Substitutions in a minibinder against a bacterial DUF4440 domain-containing protein

Our target is a bacterial DUF4440 domain-containing protein, with this sequence: MDTSNEAQVRELIASWTHAVRSKDRDALLACHTDDVVLFDVIPPLQIQGLEAYRQQWELFFAVDPGGPGSFELTDLHVSTGDTIAFAHALLKVAGSTARLTLGCRKLDGKWLIAHEHHSFSSK

We start from this 63-residue minibinder: MDIIVALEALSRLLRIKEAAKAAGDEEAYEYYKKRYEKLAELIKNYMRDGSEESEEKLERFLQ

In silico complex, binder last:
Amino acid sequence: MDTSNEAQVRELIASWTHAVRSKDRDALLACHTDDVVLFDVIPPLQIQGLEAYRQQWELFFAVDPGGPGSFELTDLHVSTGDTIAFAHALLKVAGSTARLTLGCRKLDGKWLIAHEHHSFSSK
Amino acid sequence: MDIIVALEALSRLLRIKEAAKAAGDEEAYEYYKKRYEKLAELIKNYMRDGSEESEEKLERFLQ
Repeated sequence: MDTSNEAQVRELIASWTHAVRSKDRDALLACHTDDVVLFDVIPPLQIQGLEAYRQQWELFFAVDPGGPGSFELTDLHVSTGDTIAFAHALLKVAGSTARLTLGCRKLDGKWLIAHEHHSFSSK
Repeated sequence: MDIIVALEALSRLLRIKEAAKAAGDEEAYEYYKKRYEKLAELIKNYMRDGSEESEEKLERFLQ
């Protein structure tokens, strides 16, 4: 294998953001483990599993106007071991900037997002 | 306007709508589906332009 784990995780994250910008639900879900856990900026307190993840993202798609530069990451940092990685970035969405943290797992040779956390700082 | 308040309301409408669907309550389902769709449209318009008009429409709906 010629591609480093960091490069593979960065490619996974790029695929995830592309799927969101394209509103490609199948590609979006394919980036995640079946047991993904999401902490979103809107209720409920915690989202567990791929079907709940799908439903939560429909809320986002219902309100996201999209447009140039939407859902863009800046300051992406990736820390990786052989089978576990984490990443954090700033995420531009709907004219605001959120904090993003991702936990990733390598399963059967494929990197997938297992945890996704979106937050805003308090005012 | 705290947009999180509007998004929390949208999440609640979604859950009420889905509960009505699961219960077979077609009248409640259609009522909450229409409210869900209207609120989502108002939020999207506000996120798109941030105008006083779009914000006022959103605030009125939430009252």

Every structure and every change in binding here is a computed prediction rather than a measurement.

Step 1. The starting design is our first template, meaning the best design so far, and we try p.Lys44Arg in its second helix. Lys44 rests against the target's Val63, Asp64 and Pro65. The variant is predicted to underperform the template. Arginine keeps Val63 and hydrogen-bonds to the backbone of target Ala62, but leaves Asp64 and Pro65, while binder Ile4 loses target Val41. The new bond apparently does not repay the lost packing.

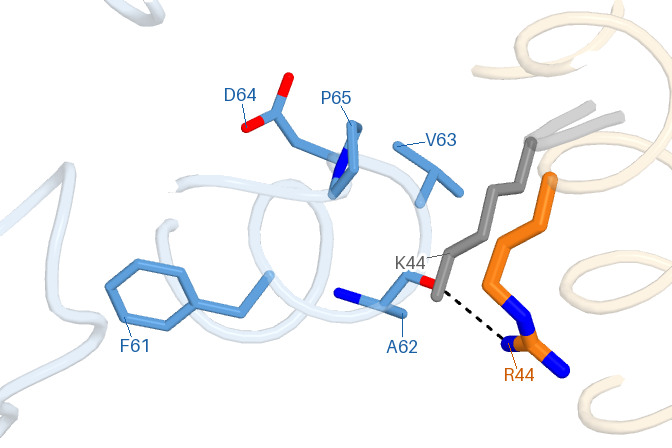
Here is p.Lys44Arg beside target Ala62, Val63, Asp64 and Pro65, with the old side chain gray, the new one orange and the target's residues blue. Here and below, any dashes link polar atoms that lie close in one sampled model; the text counts only contacts that most of the models share.

Step 2. In the binder's first helix we make p.Leu7Phe, where leucine lies against target Ile42 and Val63. This weakens predicted binding. Phenylalanine reaches the same two residues, and binder Ile4 again loses target Val41. Both side chains are hydrophobic, so the difficulty is probably the ring's size or shape.

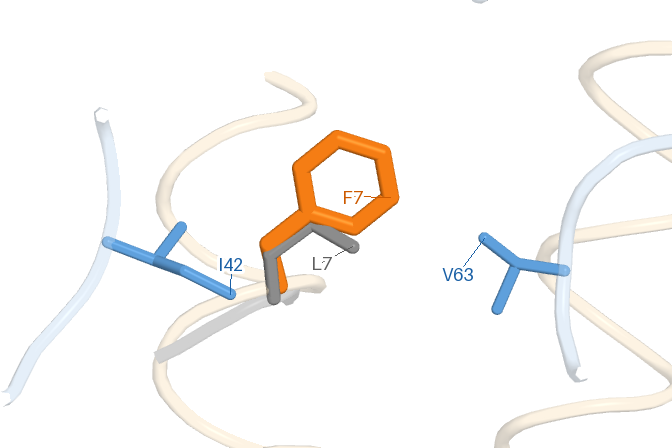
We see p.Leu7Phe with target Ile42 and Val63.

Step 3. Next comes p.Arg15Lys, at a first-helix arginine that only grazes target Pro43, Pro44, Ile47 and Gln56. The computed verdict is about neutral, and we keep the template. Lysine makes no lasting contact, which suggests a peripheral position. Notice that binder Ser11 also loses its hydrogen bond to the target's Pro43 backbone, at little apparent cost.

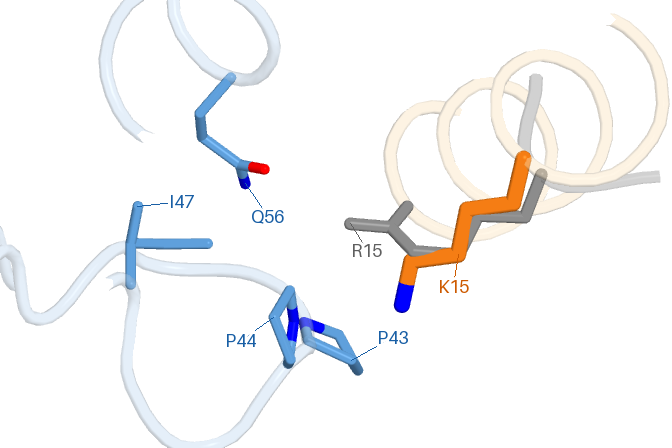
This view shows p.Arg15Lys with target Pro43, Pro44, Ile47 and Gln56.

Step 4. With p.Lys44Trp we return to the lysine lying along target Val63, Asp64 and Pro65. Predicted affinity falls steeply. The binder can no longer be placed reliably, so we have no new contacts to read. Perhaps a large, rigid ring cannot follow this stretch of the target as a slender lysine does.

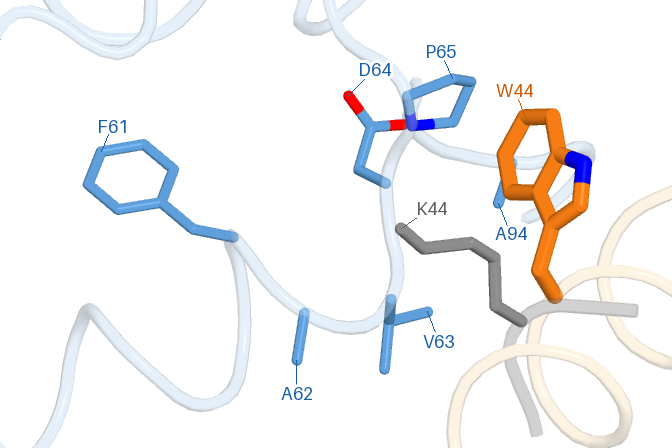
Target residues Phe61 through Pro65 and Ala94 are drawn around p.Lys44Trp.

Step 5. Now take p.Ser11Thr in the first helix, where serine hydrogen-bonds to the backbone of target Pro43. In the prediction, it does worse than the template. Threonine lacks that bond and merely brushes target Ile42, Pro43 and Leu59. Since losing the bond costs little in step 3, the likelier problem is fitting an extra methyl group so close to the helix.

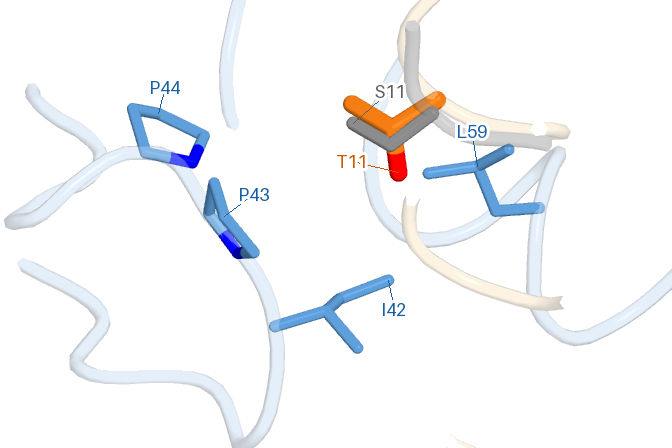
Here p.Ser11Thr appears with target Ile42, Pro43, Pro44 and Leu59.

Step 6. The substitution p.Ile43Gln replaces a second-helix isoleucine that sits against target Val63. It is expected to weaken binding. Glutamine still touches Val63, but the binder's neighbouring Lys44 loses target Pro65. A polar amide is presumably a poorer partner for valine than a branched hydrocarbon is.

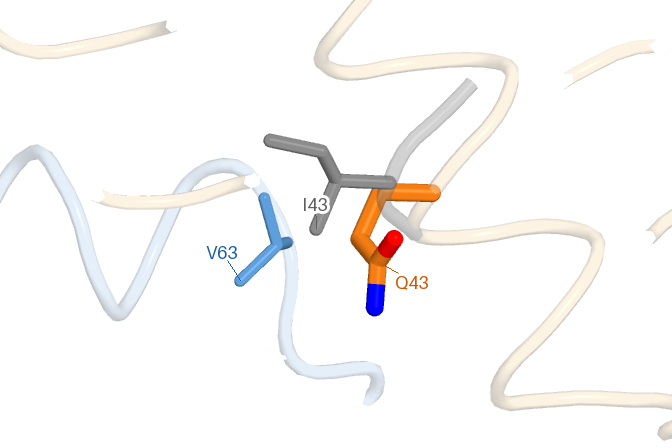
We see p.Ile43Gln next to target Val63.

Step 7. Further along that helix we try p.Arg48His, where arginine leans on target Pro65. The predicted verdict is a loss. Histidine finds no stable contact, binder Lys44 and Met47 also come away from Pro65, and binder Ile4 loses target Val41. The proline may need an aliphatic surface here, which arginine's stem offers and histidine's polar ring does not.

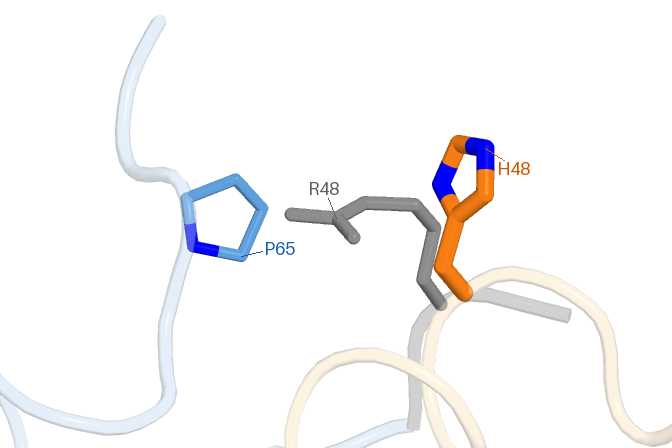
This close-up shows p.Arg48His and target Pro65.

Step 8. Next door is p.Met47Phe, at a methionine touching target Val63, Pro65 and Ala94. Modelled affinity rises, and this variant becomes the template. Phenylalanine keeps the same partners, although binder Ile4 loses target Val41. No new partner explains the gain, but a broad, rigid ring plausibly covers this nonpolar patch better than a flexible methionine.

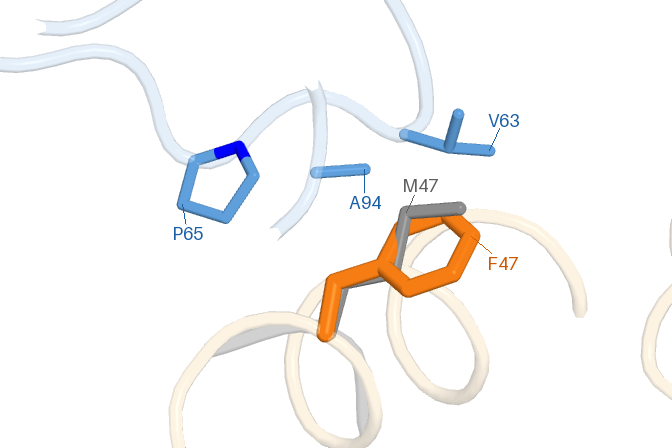
Target Val63, Pro65 and Ala94 are drawn with p.Met47Phe.

Step 9. Back in the first helix we make p.Leu14Gln, where the template's leucine contacts target Leu59. The variant is predicted to outperform the template, and we carry it forward. Glutamine stays against Leu59 and adds a hydrogen bond to the backbone of target Gln55, while binder Tyr36 picks up target Ala62. It seems to do two jobs, packing with its methylene groups and bonding with its amide.

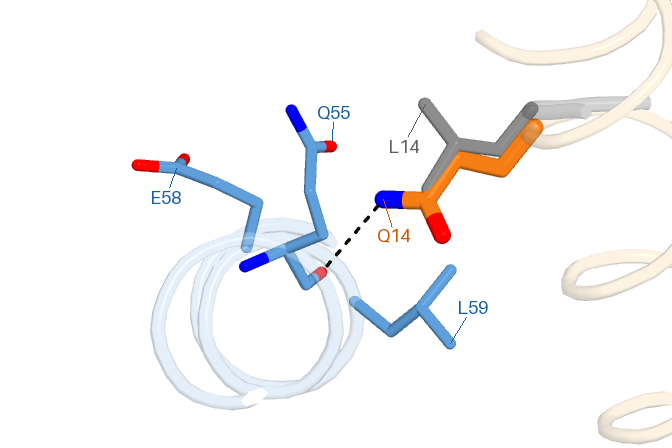
Here is p.Leu14Gln beside target Gln55, Glu58 and Leu59.

Step 10. With Phe47 and Gln14 in the binder, we revisit p.Leu7Phe; the leucine now rests only on target Ile42. The substitution weakens modelled binding. The ring reaches target Val63 as well as Ile42, and binder Ile4 and Glu8 both gain Ile42, while binder Ser11 loses its bond to target Pro43. More contacts need not mean a better fit, and the ring may be nudging the helix out of position.

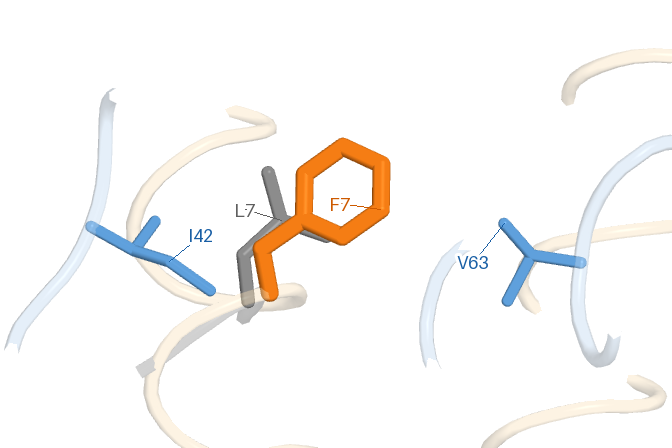
We see p.Leu7Phe on this template, with target Ile42 and Val63.

Step 11. Near the start of the first helix, p.Ile3Val trims a residue that has no consistent contact with the target. The computed verdict is roughly neutral, so the template stays. Valine is just as uninvolved, which probably explains the result. Binder Leu7 gains target Val63 and binder Glu8 gains target Ile42, without evident benefit.

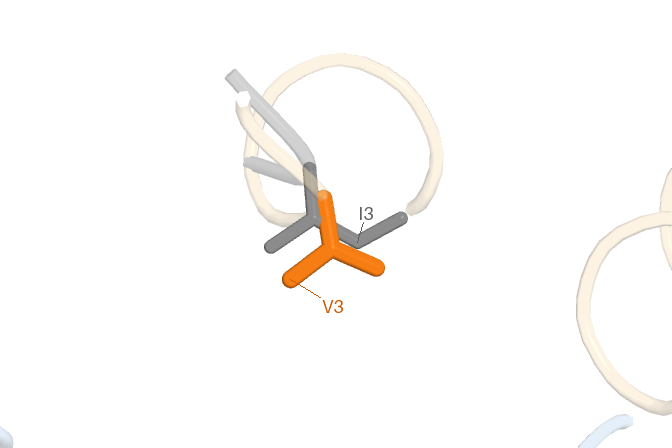
This is p.Ile3Val, with no target residue near enough to draw.

Step 12. Now we make a pair, p.Ser11Gly/p.Gly50Pro. Ser11 bonds to the backbone of target Pro43, and Gly50 sits in a binder loop without a steady target partner. Predicted affinity rises, and both substitutions enter the template. Gly11 gives up the bond and just skims target Leu59, Pro50 stays out of contact, and binder Leu7 and Glu8 gain target Val63 and Ile42, respectively. Glycine may let the helix settle closer, and proline may stiffen the loop. We cannot credit either alone, and the same added contacts bring no gain in step 11.

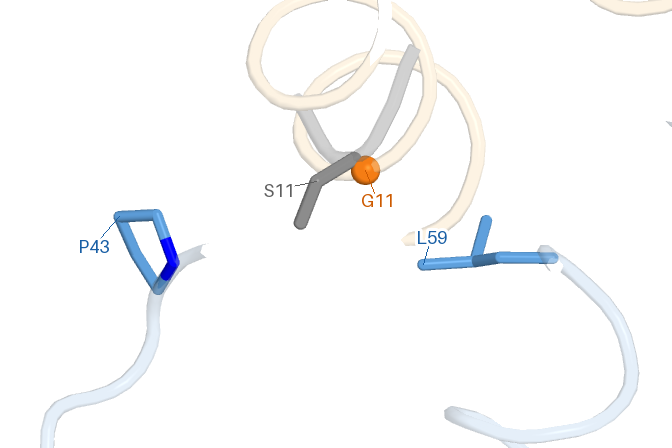
Of the pair, p.Ser11Gly is shown, with target Pro43 and Leu59.

Step 13. We turn to p.Glu8Leu, at a first-helix glutamate lying across target Ile42 and Pro43. It is predicted to underperform the template by a wide margin. Leucine keeps only Pro43, and binder Leu7 loses target Val63. Nonpolar neighbours evidently do not guarantee that leucine will suit. Glutamate's reach or charge may matter, though the contacts hardly explain so large a drop.

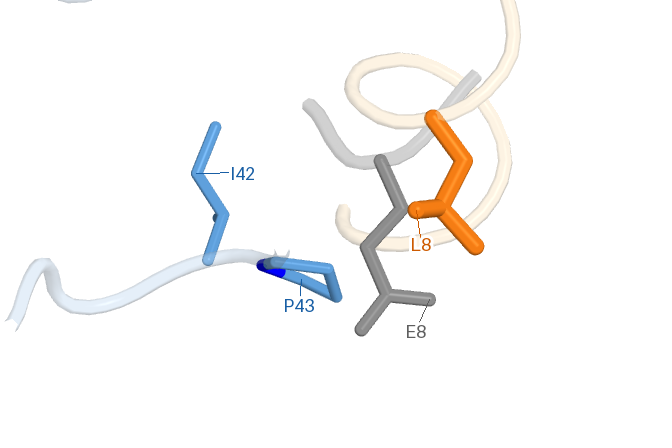
Target Ile42 and Pro43 are drawn beside p.Glu8Leu.

Step 14. Consider p.Ile4Gln/p.Leu7Phe, both in the first helix. Ile4 lightly brushes target Val41 and Ile42, while Leu7 sits against target Ile42 and Val63. Together they weaken predicted binding. Gln4 hydrogen-bonds to the Val41 backbone, and Phe7 keeps leucine's partners. Earlier steps make phenylalanine the natural suspect, but we cannot tell what glutamine would do alone.

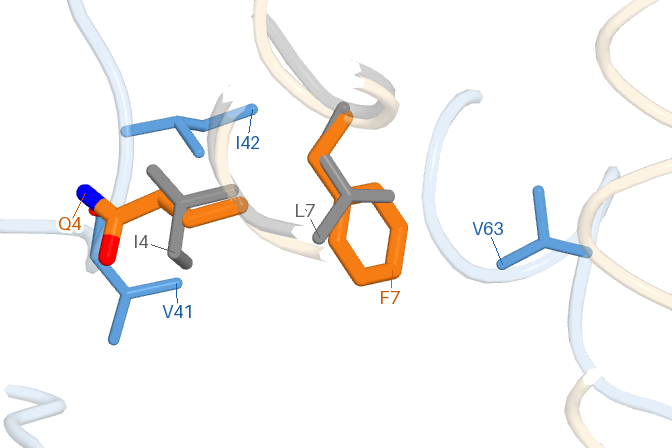
Here is p.Ile4Gln/p.Leu7Phe with target Val41, Ile42 and Val63.

Step 15. In p.Leu7Phe/p.Tyr36Phe, we change the leucine that touches target Ile42 and Val63 along with a second-helix tyrosine resting on target Leu59. The predicted verdict is a large loss. Phe7 retains both partners, and Phe36 keeps Leu59 and adds target Ala62, so the contacts offer no explanation. The drop exceeds those for p.Leu7Phe on earlier templates, hinting that the tyrosine hydroxyl matters, but no variant isolates it.

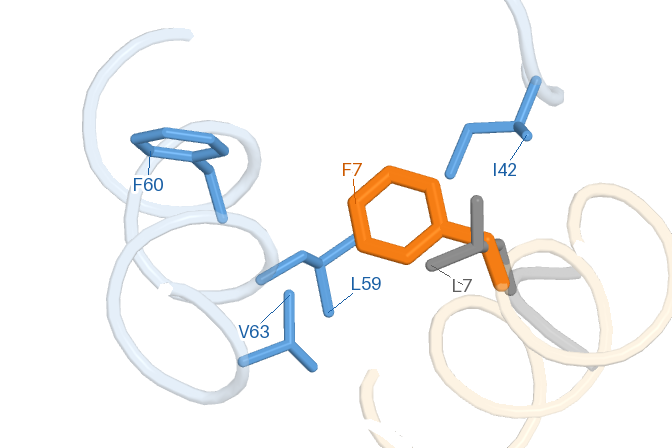
From this pair we see p.Leu7Phe, with target Ile42, Leu59, Phe60 and Val63.

Step 16. Next is p.Ile3Val/p.Gln14Asn. Ile3 has no regular target partner, whereas Gln14 lies against target Gln55 and Leu59 and now hydrogen-bonds to both the backbone and side chain of Gln55. Computed affinity falls. Val3 remains out of contact, Asn14 keeps only Leu59, and binder Leu7 loses target Val63. Since p.Ile3Val alone is about neutral in step 11, the likely cause is that asparagine, one methylene shorter, cannot reach Gln55.

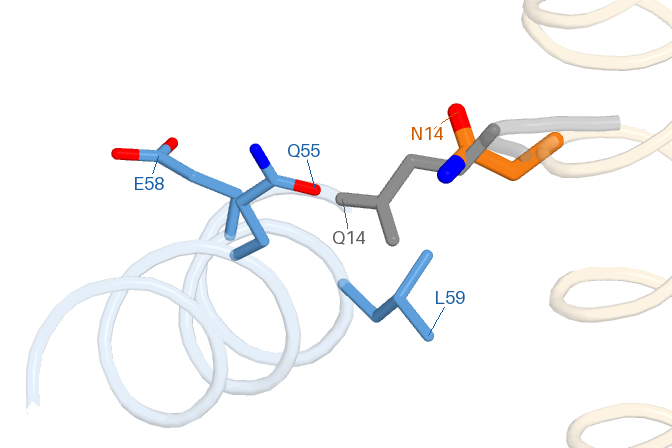
This view shows p.Gln14Asn with target Gln55, Glu58 and Leu59.

Step 17. In the binder's third helix, p.Ser54Asn changes a serine with no sustained target contact. The variant roughly matches the template in predicted binding and is not carried forward. Asparagine does not engage the target either, though binder Leu7 loses target Val63. Exchanging small polar residues away from the interface probably matters little.

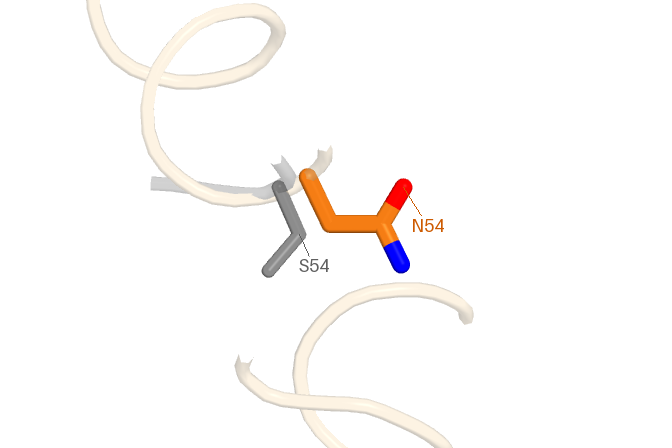
Here is p.Ser54Asn, too far from the target for any of its residues to appear.

Step 18. With p.Arg48Ile we revisit the second-helix arginine that leans on target Pro65. This leaves predicted binding about as it is, and we keep the template. Isoleucine also rests on Pro65. Set beside histidine in step 7, this suggests that aliphatic contact with the proline matters more than positive charge.

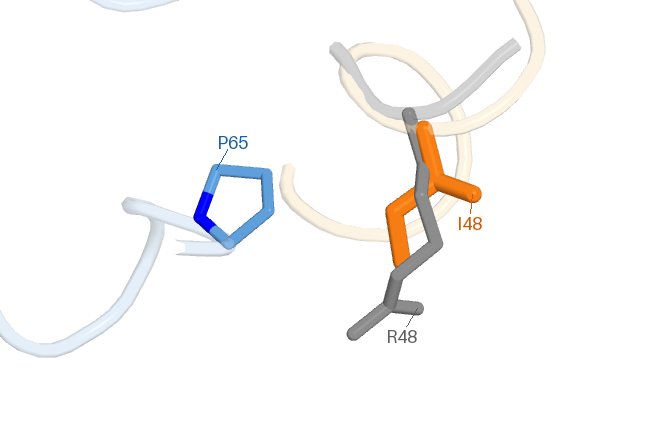
We see p.Arg48Ile beside target Pro65.

The best design is therefore the template from step 12, carrying p.Ser11Gly/p.Leu14Gln/p.Met47Phe/p.Gly50Pro. It is predicted to bind far better than the starting design, and its interface is modelled with confidence.

Its sequence is: MDIIVALEALGRLQRIKEAAKAAGDEEAYEYYKKRYEKLAELIKNYFRDPSEESEEKLERFLQ

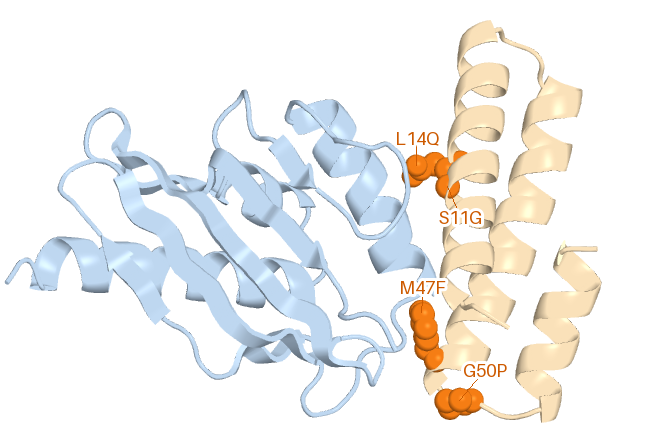
The whole final complex shows the target in pale blue and the binder in pale orange, with side chains that differ from the start as orange spheres.

So what does this target want from a binder? The predictions favor close, mostly nonpolar packing. On the binder's second helix, they favor phenylalanine at 47 over target Val63, Pro65 and Ala94, a hydrophobic residue at 43 against Val63, a slender lysine at 44, and a side chain at 48 that offers Pro65 an aliphatic surface, as arginine and isoleucine do. Binder Tyr36 and Ala40 meet target Leu59 and Ala62, though neither is varied alone.

On the first helix, the predictions favor leucine at 7 against target Ile42 and Val63, glutamate at 8 against target Ile42 and Pro43, and glutamine at 14, long enough to hydrogen-bond to target Gln55 while joining binder Leu10 on target Leu59. Glycine at 11 and proline at 50 are favored as a pair, while the conservative changes at binder positions 3, 15 and 54 make little difference.

What the predictions would have us avoid in the binder is extra bulk at 7, 11 and 44, leucine at 8, a shorter amide at 14, glutamine at 43 and histidine at 48.